# Minibinder substitutions against a Lokiarchaeota Roadblock/LAMTOR2 protein

The target is a Roadblock/LAMTOR2 domain-containing protein from Candidatus Lokiarchaeota.

Target sequence: MEQIKPYFQVSTEINAINLKIQRILDKYMLGVFIARKGGDILYSKQFQSENTININLMSNFISALSMFGEENIGDIKRIFVEGLNITMNIVSKHDLILTILFRPDMTTDFLDEEIHKGLDMFYEEFSAQIENCRTNQAIYQKFDDKMAILIHSYLVRINAL

Starting binder: MDIRIKIYTDRFNPAALSVLVRALRELLRHLGGGDDDDDIDRIVERLERAAARGDGELVAEVR

Predicted complex (target, then binder):
Amino acid sequence: MEQIKPYFQVSTEINAINLKIQRILDKYMLGVFIARKGGDILYSKQFQSENTININLMSNFISALSMFGEENIGDIKRIFVEGLNITMNIVSKHDLILTILFRPDMTTDFLDEEIHKGLDMFYEEFSAQIENCRTNQAIYQKFDDKMAILIHSYLVRINAL
Amino acid sequence: MDIRIKIYTDRFNPAALSVLVRALRELLRHLGGGDDDDDIDRIVERLERAAARGDGELVAEVR
Repeated sequence: MEQIKPYFQVSTEINAINLKIQRILDKYMLGVFIARKGGDILYSKQFQSENTININLMSNFISALSMFGEENIGDIKRIFVEGLNITMNIVSKHDLILTILFRPDMTTDFLDEEIHKGLDMFYEEFSAQIENCRTNQAIYQKFDDKMAILIHSYLVRINAL
Repeated sequence: MDIRIKIYTDRFNPAALSVLVRALRELLRHLGGGDDDDDIDRIVERLERAAARGDGELVAEVR
């Protein structure tokens, strides 16, 4: 039987779980982006083949977020765009900005905690490269393994599996 | 269609917010595939006017 892995690899003996995760990602998740302040995207993962997010537009948006945050006391944490069925959660930490885009039907209060955890894990793994301003996305691509663990753990936590 | 955008900030520089809202406009037009461009443009204009007035919580809605 052919393995189904459009986003993350799992072994063949848990293919049913992999298919369920894939359906959830196809239905609810648009993308996850981790960038430096200034807009350089280090890591991205997109889950929608028909709604691929333009990385240059995302980079420009994150650059504007950085500038806004530096000139103002508060940070933007969430942008609801109900008419487009899109929610953005935004967390800034370690001079990084994580943006996750998803359908509102999936939103829970626990998501902010998982995003902070994910950003801490990313920084812990790549702090040397981040502090040396390395922007080649190939460096950060191996974060896919930890992102898959985070997504699985979150889906278990919210009883979606 | 109703589009609602809420931005939390304690205080803001109107020029910096205008840059952010315009970058957001371009991203939203891309995500909507062009079908909602007029509604998105209207909501962006309302956000910029609210920012110029110094409103603490920015909420805009288009019908």

All structures here are computed models of the complex, and every binding outcome is a prediction rather than a measurement.

## The first helix and its neighbors

The first candidate puts arginine in place of the binder's Phe12 and tyrosine in place of Leu28, and predicted binding is weaker. In the starting design, which remains the reference, Phe12 rests against target Phe68, and Leu28 against target Val81 and Leu84. Both substitutions bring polar groups to nonpolar patches, a plausible cost, but the model cannot place the candidate reliably.

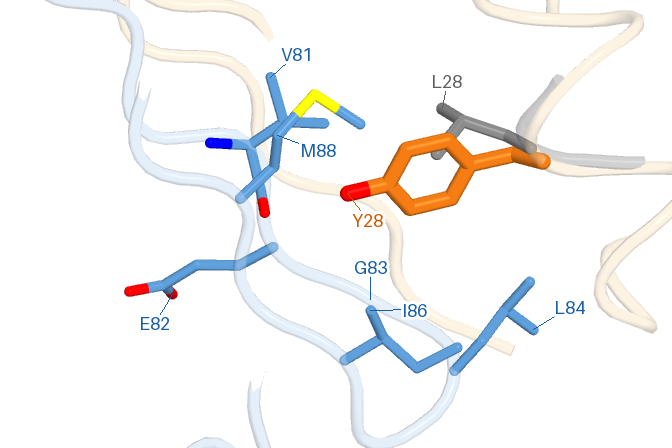
Tyrosine in place of Leu28 near target Val81, Leu84 and Ile86, with the old side chain gray, the new one orange and target residues blue. Dashes in these pictures mark polar contacts in a single prediction; the text follows the consensus of the predictions, so the two can differ.

Glutamine in place of Met1, asparagine in place of His30 and methionine in place of Asp36 are together predicted to boost binding. Asn30 keeps a hydrogen bond to the backbone of target Asn54 and contact with Leu57, while giving up Thr52 and Ile53. Gln1 loses contact with target Gly83. Met36 meets target Leu84 as the aspartate did, and a nonpolar side chain probably suits that partner better. This candidate becomes the reference.

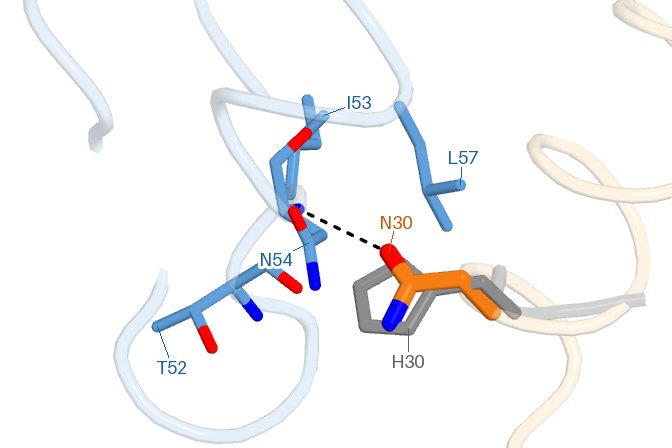
Asparagine in place of His30, beside target Thr52, Ile53, Asn54 and Leu57.

With methionine in place of Phe12, leucine in place of Ala16 and phenylalanine in place of Leu20, the predicted effect is neutral. Phe20 retains the leucine's target partners, Phe61, Ala64, Leu65 and Phe68. Met12 reaches target Phe68, and Leu16 shifts from that ring to Met67. Nonpolar contacts lost at binder Ile7, Ala23 and Leu28 may offset these gains, and the reference stands.

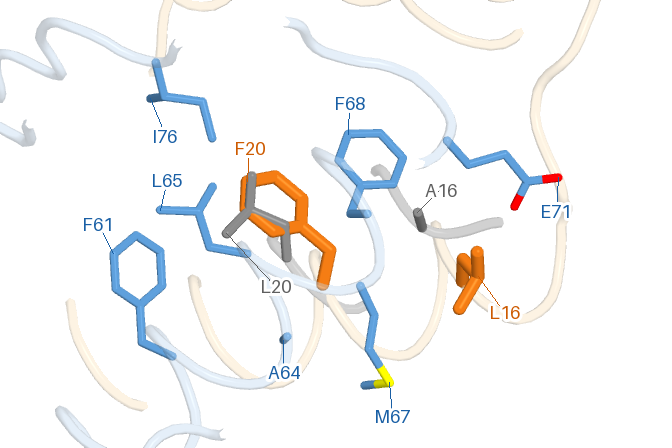
Phenylalanine in place of Leu20 and leucine in place of Ala16, with target Phe61, Ala64, Leu65, Met67 and Phe68.

A candidate with histidine in place of Arg4 and alanine in place of Leu24 is less likely to bind, by the model, and is dropped. In the reference, Arg4 only grazes the target strand around Glu82, whereas Leu24 lies against target Phe61. Removing that nonpolar bulk is a likely cause, although no dependable arrangement emerges to show it.

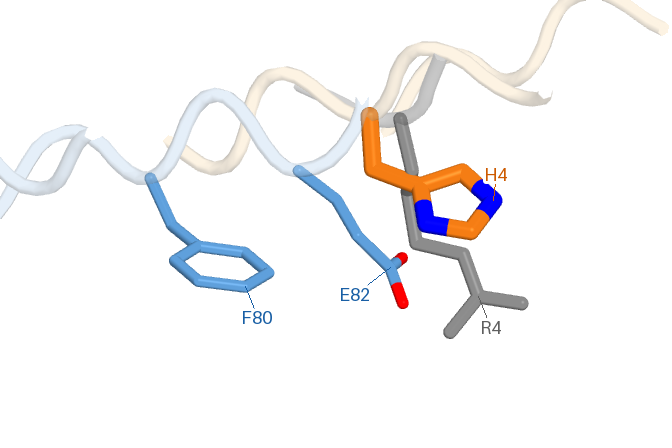
Histidine in place of Arg4, near target Phe80 and Glu82.

Combining glutamate in place of Asp2, tyrosine in place of Leu20 and phenylalanine in place of Leu28 is predicted to diminish binding. Tyr20 hydrogen-bonds to the backbone of target Leu65 and reaches Ile76, but leaves Phe61 and Phe68. Phe28 adds target Ile86, while Glu2 loses a backbone hydrogen bond to target Gly83. The helix also loses contacts at Leu17, Leu27 and Asn30, suggesting that the rings disturb its seating. The reference is unchanged.

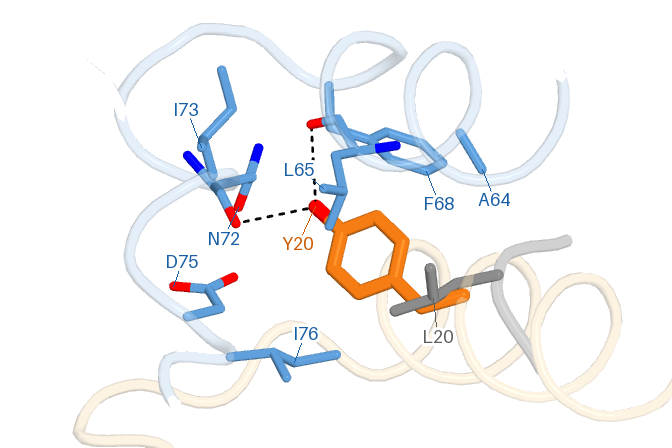
Tyrosine in place of Leu20, among target Ala64, Leu65, Phe68 and Ile76.

Predicted binding is weaker with glutamate in place of Ile5, glutamine in place of Leu20 and valine in place of Ile40. The model finds no trustworthy complex, and the candidate is set aside. Both isoleucines had only marginal target contact, so the polar glutamine, replacing a leucine amid nonpolar target side chains, is the leading suspect.

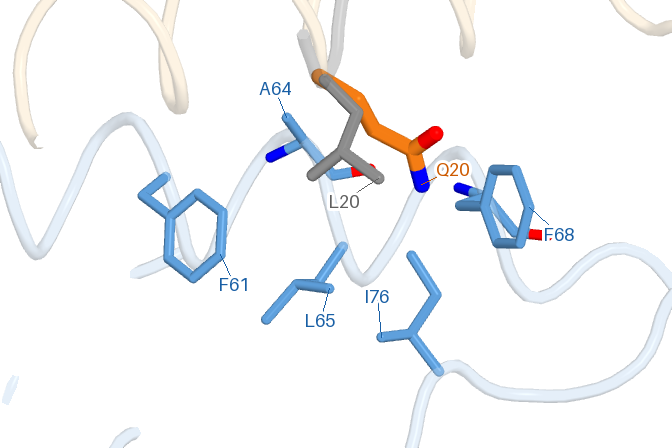
Glutamine in place of Leu20, laid onto the earlier design's pose, with target Phe61, Ala64, Leu65, Phe68 and Ile76.

## The first strand and the helix face

Glutamate in place of Tyr8, isoleucine in place of Ser18 and isoleucine in place of Leu20 make the design more likely to bind, by the model. Where the tyrosine only brushed the target, Glu8 forms a backbone hydrogen bond with target Arg78 and lies against Arg78 and Phe80. Binder Lys6 also bonds to the backbone of target Phe80, as expected of strands pairing edge to edge. Ile20 keeps only target Ala64 and Leu65, and Ile18 has no lasting target contact. The improved pairing may explain the gain, and all three substitutions enter the reference.

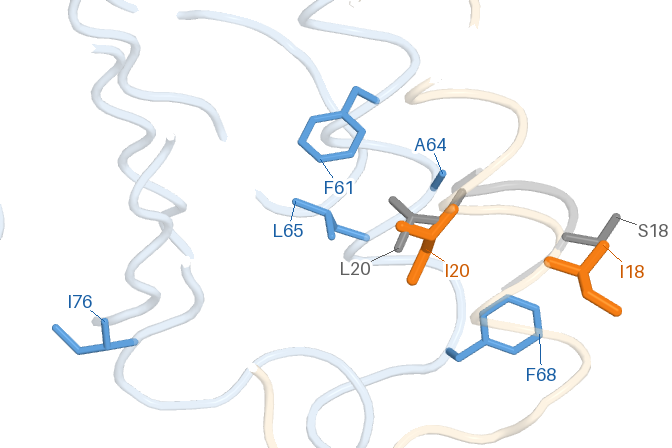
Isoleucine in place of Leu20 and of Ser18, with target Phe61, Ala64, Leu65, Phe68 and Ile76.

Tyrosine in place of Glu8, with isoleucine in place of Leu31, is predicted to be neutral. Tyr8 forfeits the contacts with target Arg78 and Phe80, and Ile31 keeps target Ile86 but loses Ile53. The contacts do not explain why these losses cost so little, and the result cautions against crediting Glu8 alone for the preceding gain. Neither substitution is kept.

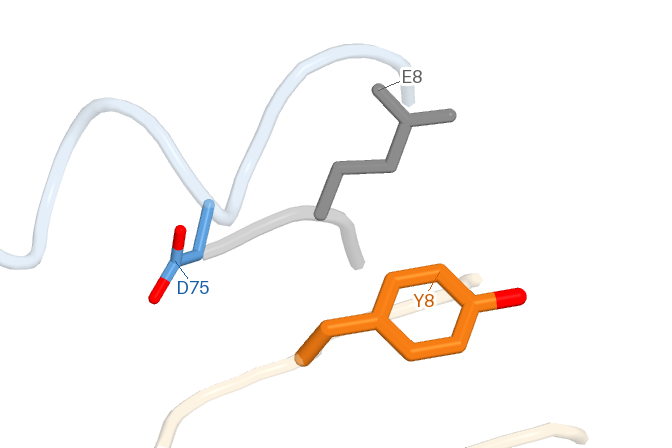
Tyrosine in place of Glu8 near target Asp75, with the old binder laid onto the new pose.

Proline in place of Ala16 and isoleucine in place of Leu31 leave predicted binding about the same. Pro16 touches target Phe68 as alanine did, and proline is often tolerated near the start of a helix. Ile31 again misses target Ile53, and binder Arg4 loses its salt bridge to target Glu82. The reference holds.

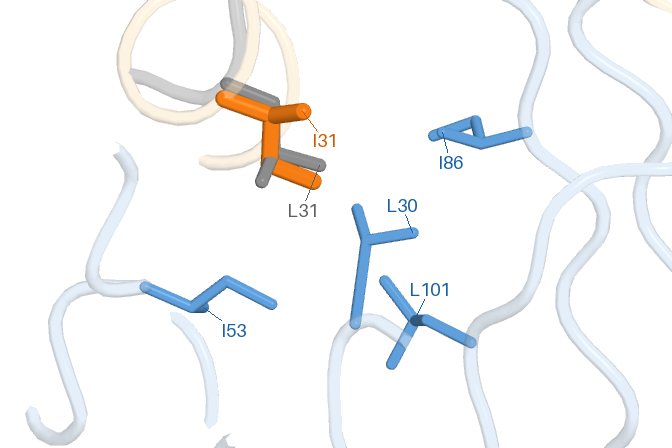
Isoleucine in place of the binder's Leu31, with target Leu30, Ile53, Ile86 and Leu101.

The pairing of glutamate in place of Gln1 with alanine in place of Leu27 is predicted to be strongly deleterious and is rejected. Position 1 has little target contact either way. Ala27 still touches target Leu57 and Met58 but cannot reach Phe61, while binder Leu28 loses target Val81 and Asn30 loses its hydrogen bond. The leucine therefore seems to anchor this end of the helix.

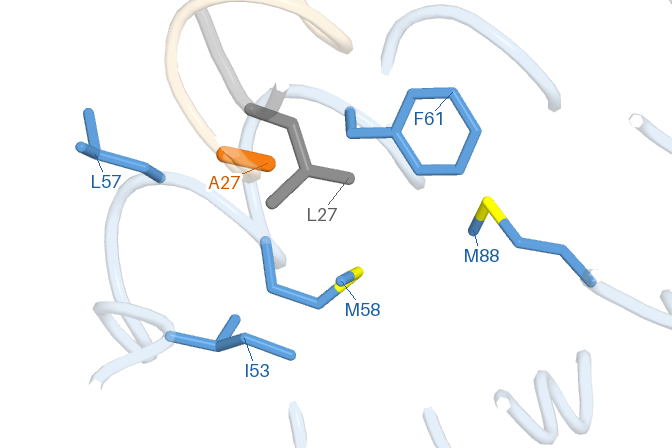
Alanine in place of Leu27, facing target Ile53, Leu57, Met58, Phe61 and Met88.

With leucine in place of Ile3 and isoleucine in place of Leu31, predicted binding is stronger. Leu3 settles against target Gly83, which the isoleucine hardly reached, and Ile31 this time holds both target Ile53 and Ile86. Since Ile31 appeared in two neutral candidates, Leu3 or the combination probably accounts for the improvement. This candidate is the new reference.

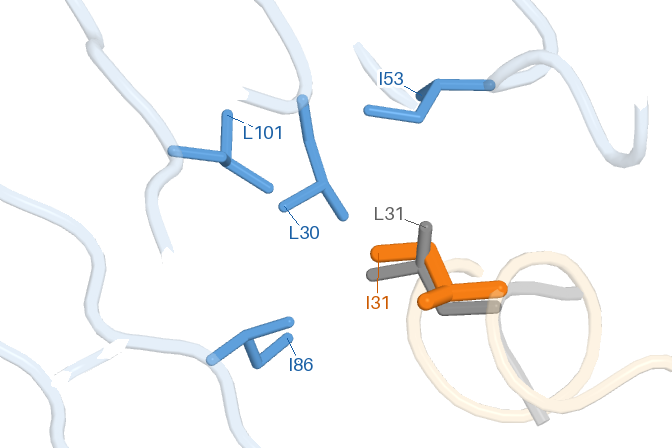
Isoleucine in place of the binder's Leu31, beside target Leu30, Ile53, Ile86 and Leu101.

A candidate carrying isoleucine in place of Val19, isoleucine in place of Leu24 and glutamate in place of Asn30 is less likely to bind, by the model. Ile19 preserves contact with target Met67, and Ile24 with target Phe61 and Ile79. Glu30 loses the hydrogen bond to the backbone of target Asn54, perhaps because a carboxylate cannot donate one as histidine and asparagine can. Binder Ile31 also slips off target Ile53. The reference is retained.

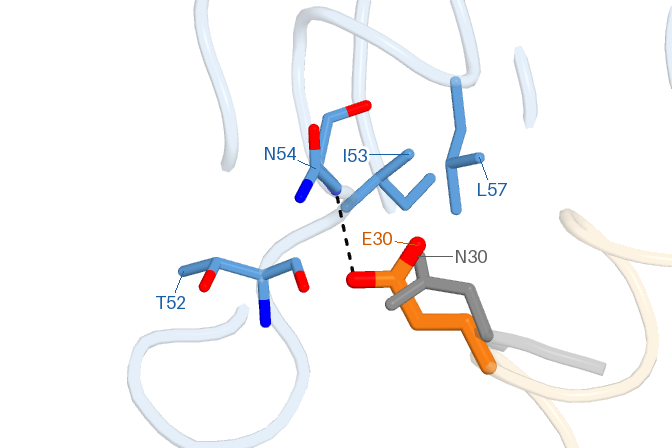
Glutamate in place of Asn30, near target Thr52, Ile53, Asn54 and Leu57.

## The first strand and the adjoining loop

Histidine in place of Leu3, lysine in place of Arg4 and arginine in place of Asn13 are predicted to diminish binding. His3 still meets target Gly83, and position 13 remains peripheral. Lys4 keeps the backbone bond to target Glu82 but loses the salt bridge, and binder Lys6 and Glu8 lose their side-on contact with target Phe80. A looser fit along the strand may be responsible, and none of the three is kept.

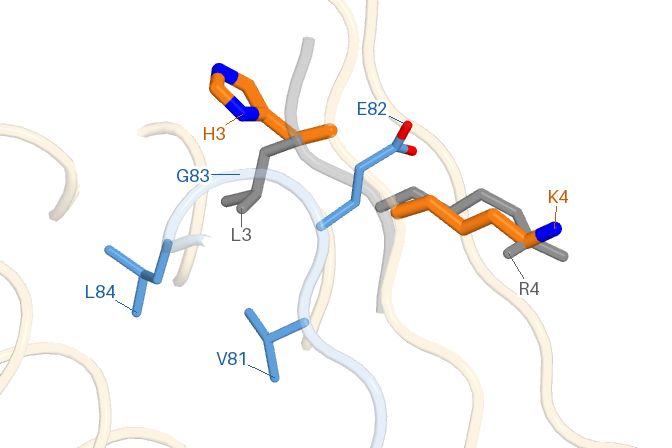
Lysine in place of Arg4 and histidine in place of Leu3, along target Val81, Glu82, Gly83 and Leu84.

Predicted binding is much weaker with tyrosine in place of Arg11, isoleucine in place of Leu28 and valine in place of Ile31. Tyr11 trades target Glu71 for Ile73 and Gly74, gaining a backbone hydrogen bond, but binder Asp10 now lies near the like-charged target Asp75. Ile28 loses target Leu84, Val31 loses target Ile53, and binder residues 3 to 5 shed contacts. The new loop contacts apparently cannot offset these losses, so the reference stays.

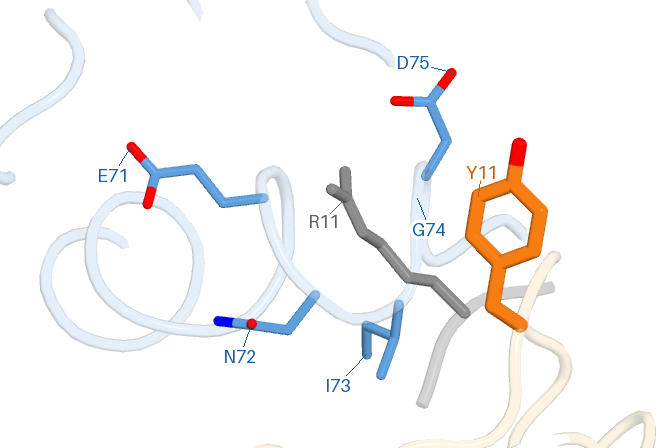
Tyrosine in place of Arg11, beside the target stretch from Glu71 to Asp75.

Lysine in place of Thr9, glycine in place of Arg11 and proline in place of Ala15 are predicted to be beneficial. Pro15 makes fuller contact with target Phe68 than alanine did. Lys9 stays on target Ile76 without the threonine's hydrogen bond to the Asp75 backbone, and Gly11 gives up target Glu71. Glycine may ease the turn and proline may help start the helix, though neither effect is isolated. All three pass into the reference.

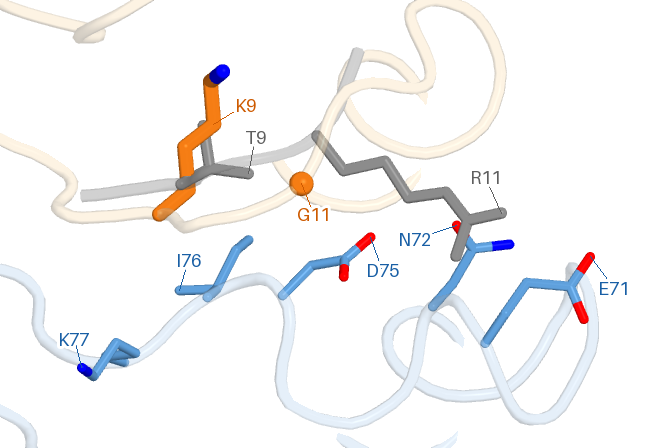
Lysine in place of Thr9 and glycine in place of Arg11, with target Glu71, Asn72, Asp75, Ile76 and Lys77.

By the model, a candidate with alanine in place of Glu8, leucine in place of Val19 and phenylalanine in place of Leu28 is far less likely to bind. Ala8 loses the backbone hydrogen bonds to target Lys77 and Arg78, the salt bridge to Arg78 and the contact with Phe80. Leu19 loses target Phe68, while Phe28 again adds target Ile86. Weaker strand pairing may contribute, but the earlier neutral result with Tyr8 leaves room for the other substitutions to share the blame. The candidate is discarded.

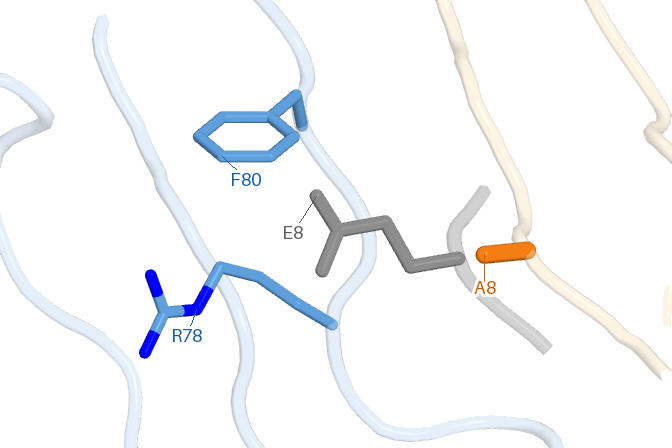
Alanine in place of Glu8, opposite target Arg78 and Phe80.

## The binder's two strands

Serine in place of Asp2 and aspartate in place of Glu61 are predicted to be neutral, and the reference stands. Position 2 only skims target Glu82 and Gly83 with either side chain, and binder position 61, on the second strand, has no sustained target contact.

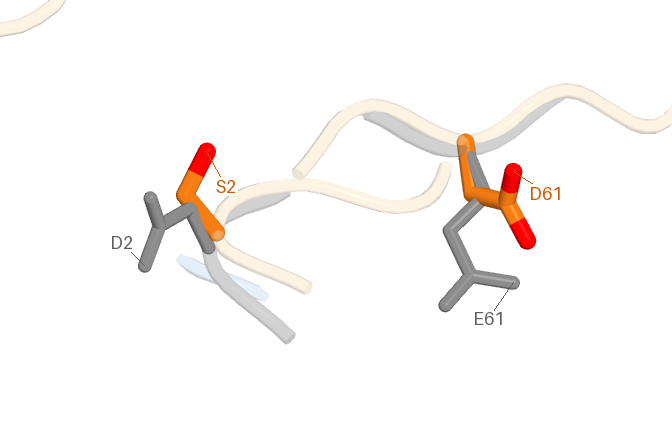
Serine in place of Asp2 and aspartate in place of Glu61, with no target residue close enough to draw.

Tryptophan in place of Glu8, proline in place of Lys9 and lysine in place of Arg25 are predicted to be deleterious. Trp8 touches target Arg78 without the glutamate's salt bridge or backbone bonds. Pro9 withdraws from target Ile76, and binder Asp10 loses its salt bridge to target Lys77. Position 25 stays clear of the target. Proline fits poorly in a strand and may compound the loss of the glutamate, and the reference is unchanged.

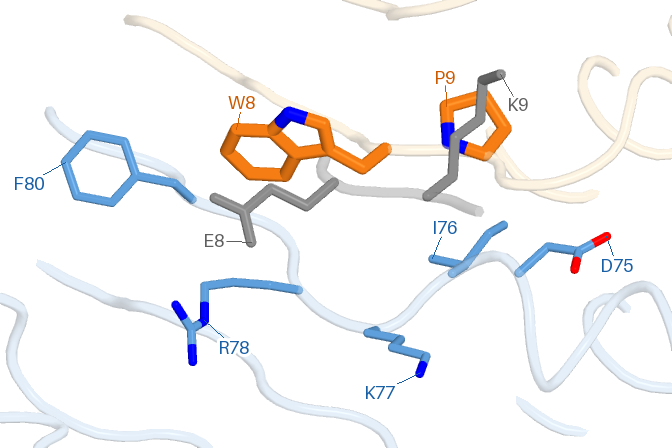
Tryptophan in place of Glu8 and proline in place of Lys9, with target Asp75, Ile76, Lys77, Arg78 and Phe80.

## The resulting interface

The best design is the reference that acquired Lys9, Gly11 and Pro15. Its modeled interface is confident, and it is far more likely to bind than the starting design, by the model.

Final binder: QDLRIKIEKDGFNPPALIVIVRALRELLRNIGGGDMDDDIDRIVERLERAAARGDGELVAEVR

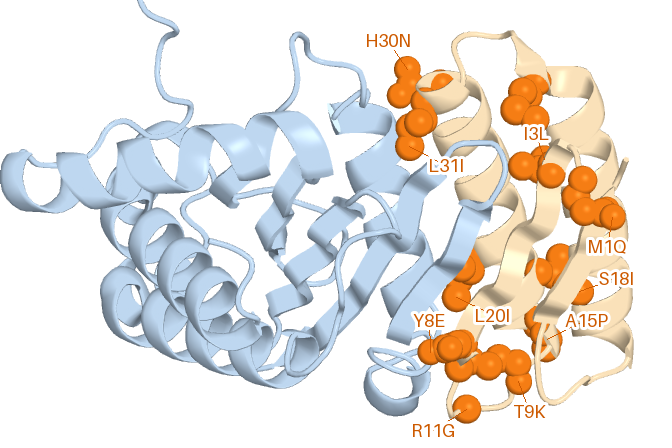
The final complex, with the target pale blue, the binder pale orange and side chains that differ from the start as orange spheres.

The predictions favor a binder strand paired with the target's exposed strand edge. Binder Arg4, Lys6, Glu8 and Asp10 form backbone hydrogen bonds along target residues 75 to 82. Complementary charges accompany them: Arg4 with target Glu82, Glu8 with target Arg78 and Asp10 with target Lys77. Binder Leu3, Ile5 and Ile7 add nonpolar contact, and Gly11 and Pro15 appear to suit the turn into the helix.

On that helix, the predictions favor medium-sized aliphatic side chains. Binder Ile20 covers target Ala64, Leu65 and Ile76, while Leu24 and Leu27 flank target Phe61. Binder Leu28, Ile31 and the nearby Met36 cover target Val81, Leu84, Ile53 and Ile86. Compact side chains at binder positions 15, 16 and 19 suit target Phe68, and a hydrogen-bond donor at position 30 suits the backbone of target Asn54.

The predictions disfavor polar groups at binder position 20, alanine at 24 or 27, replacement of Leu28, glutamate at 30 and proline within the first strand. Because every candidate combines substitutions, each of these preferences is an inference.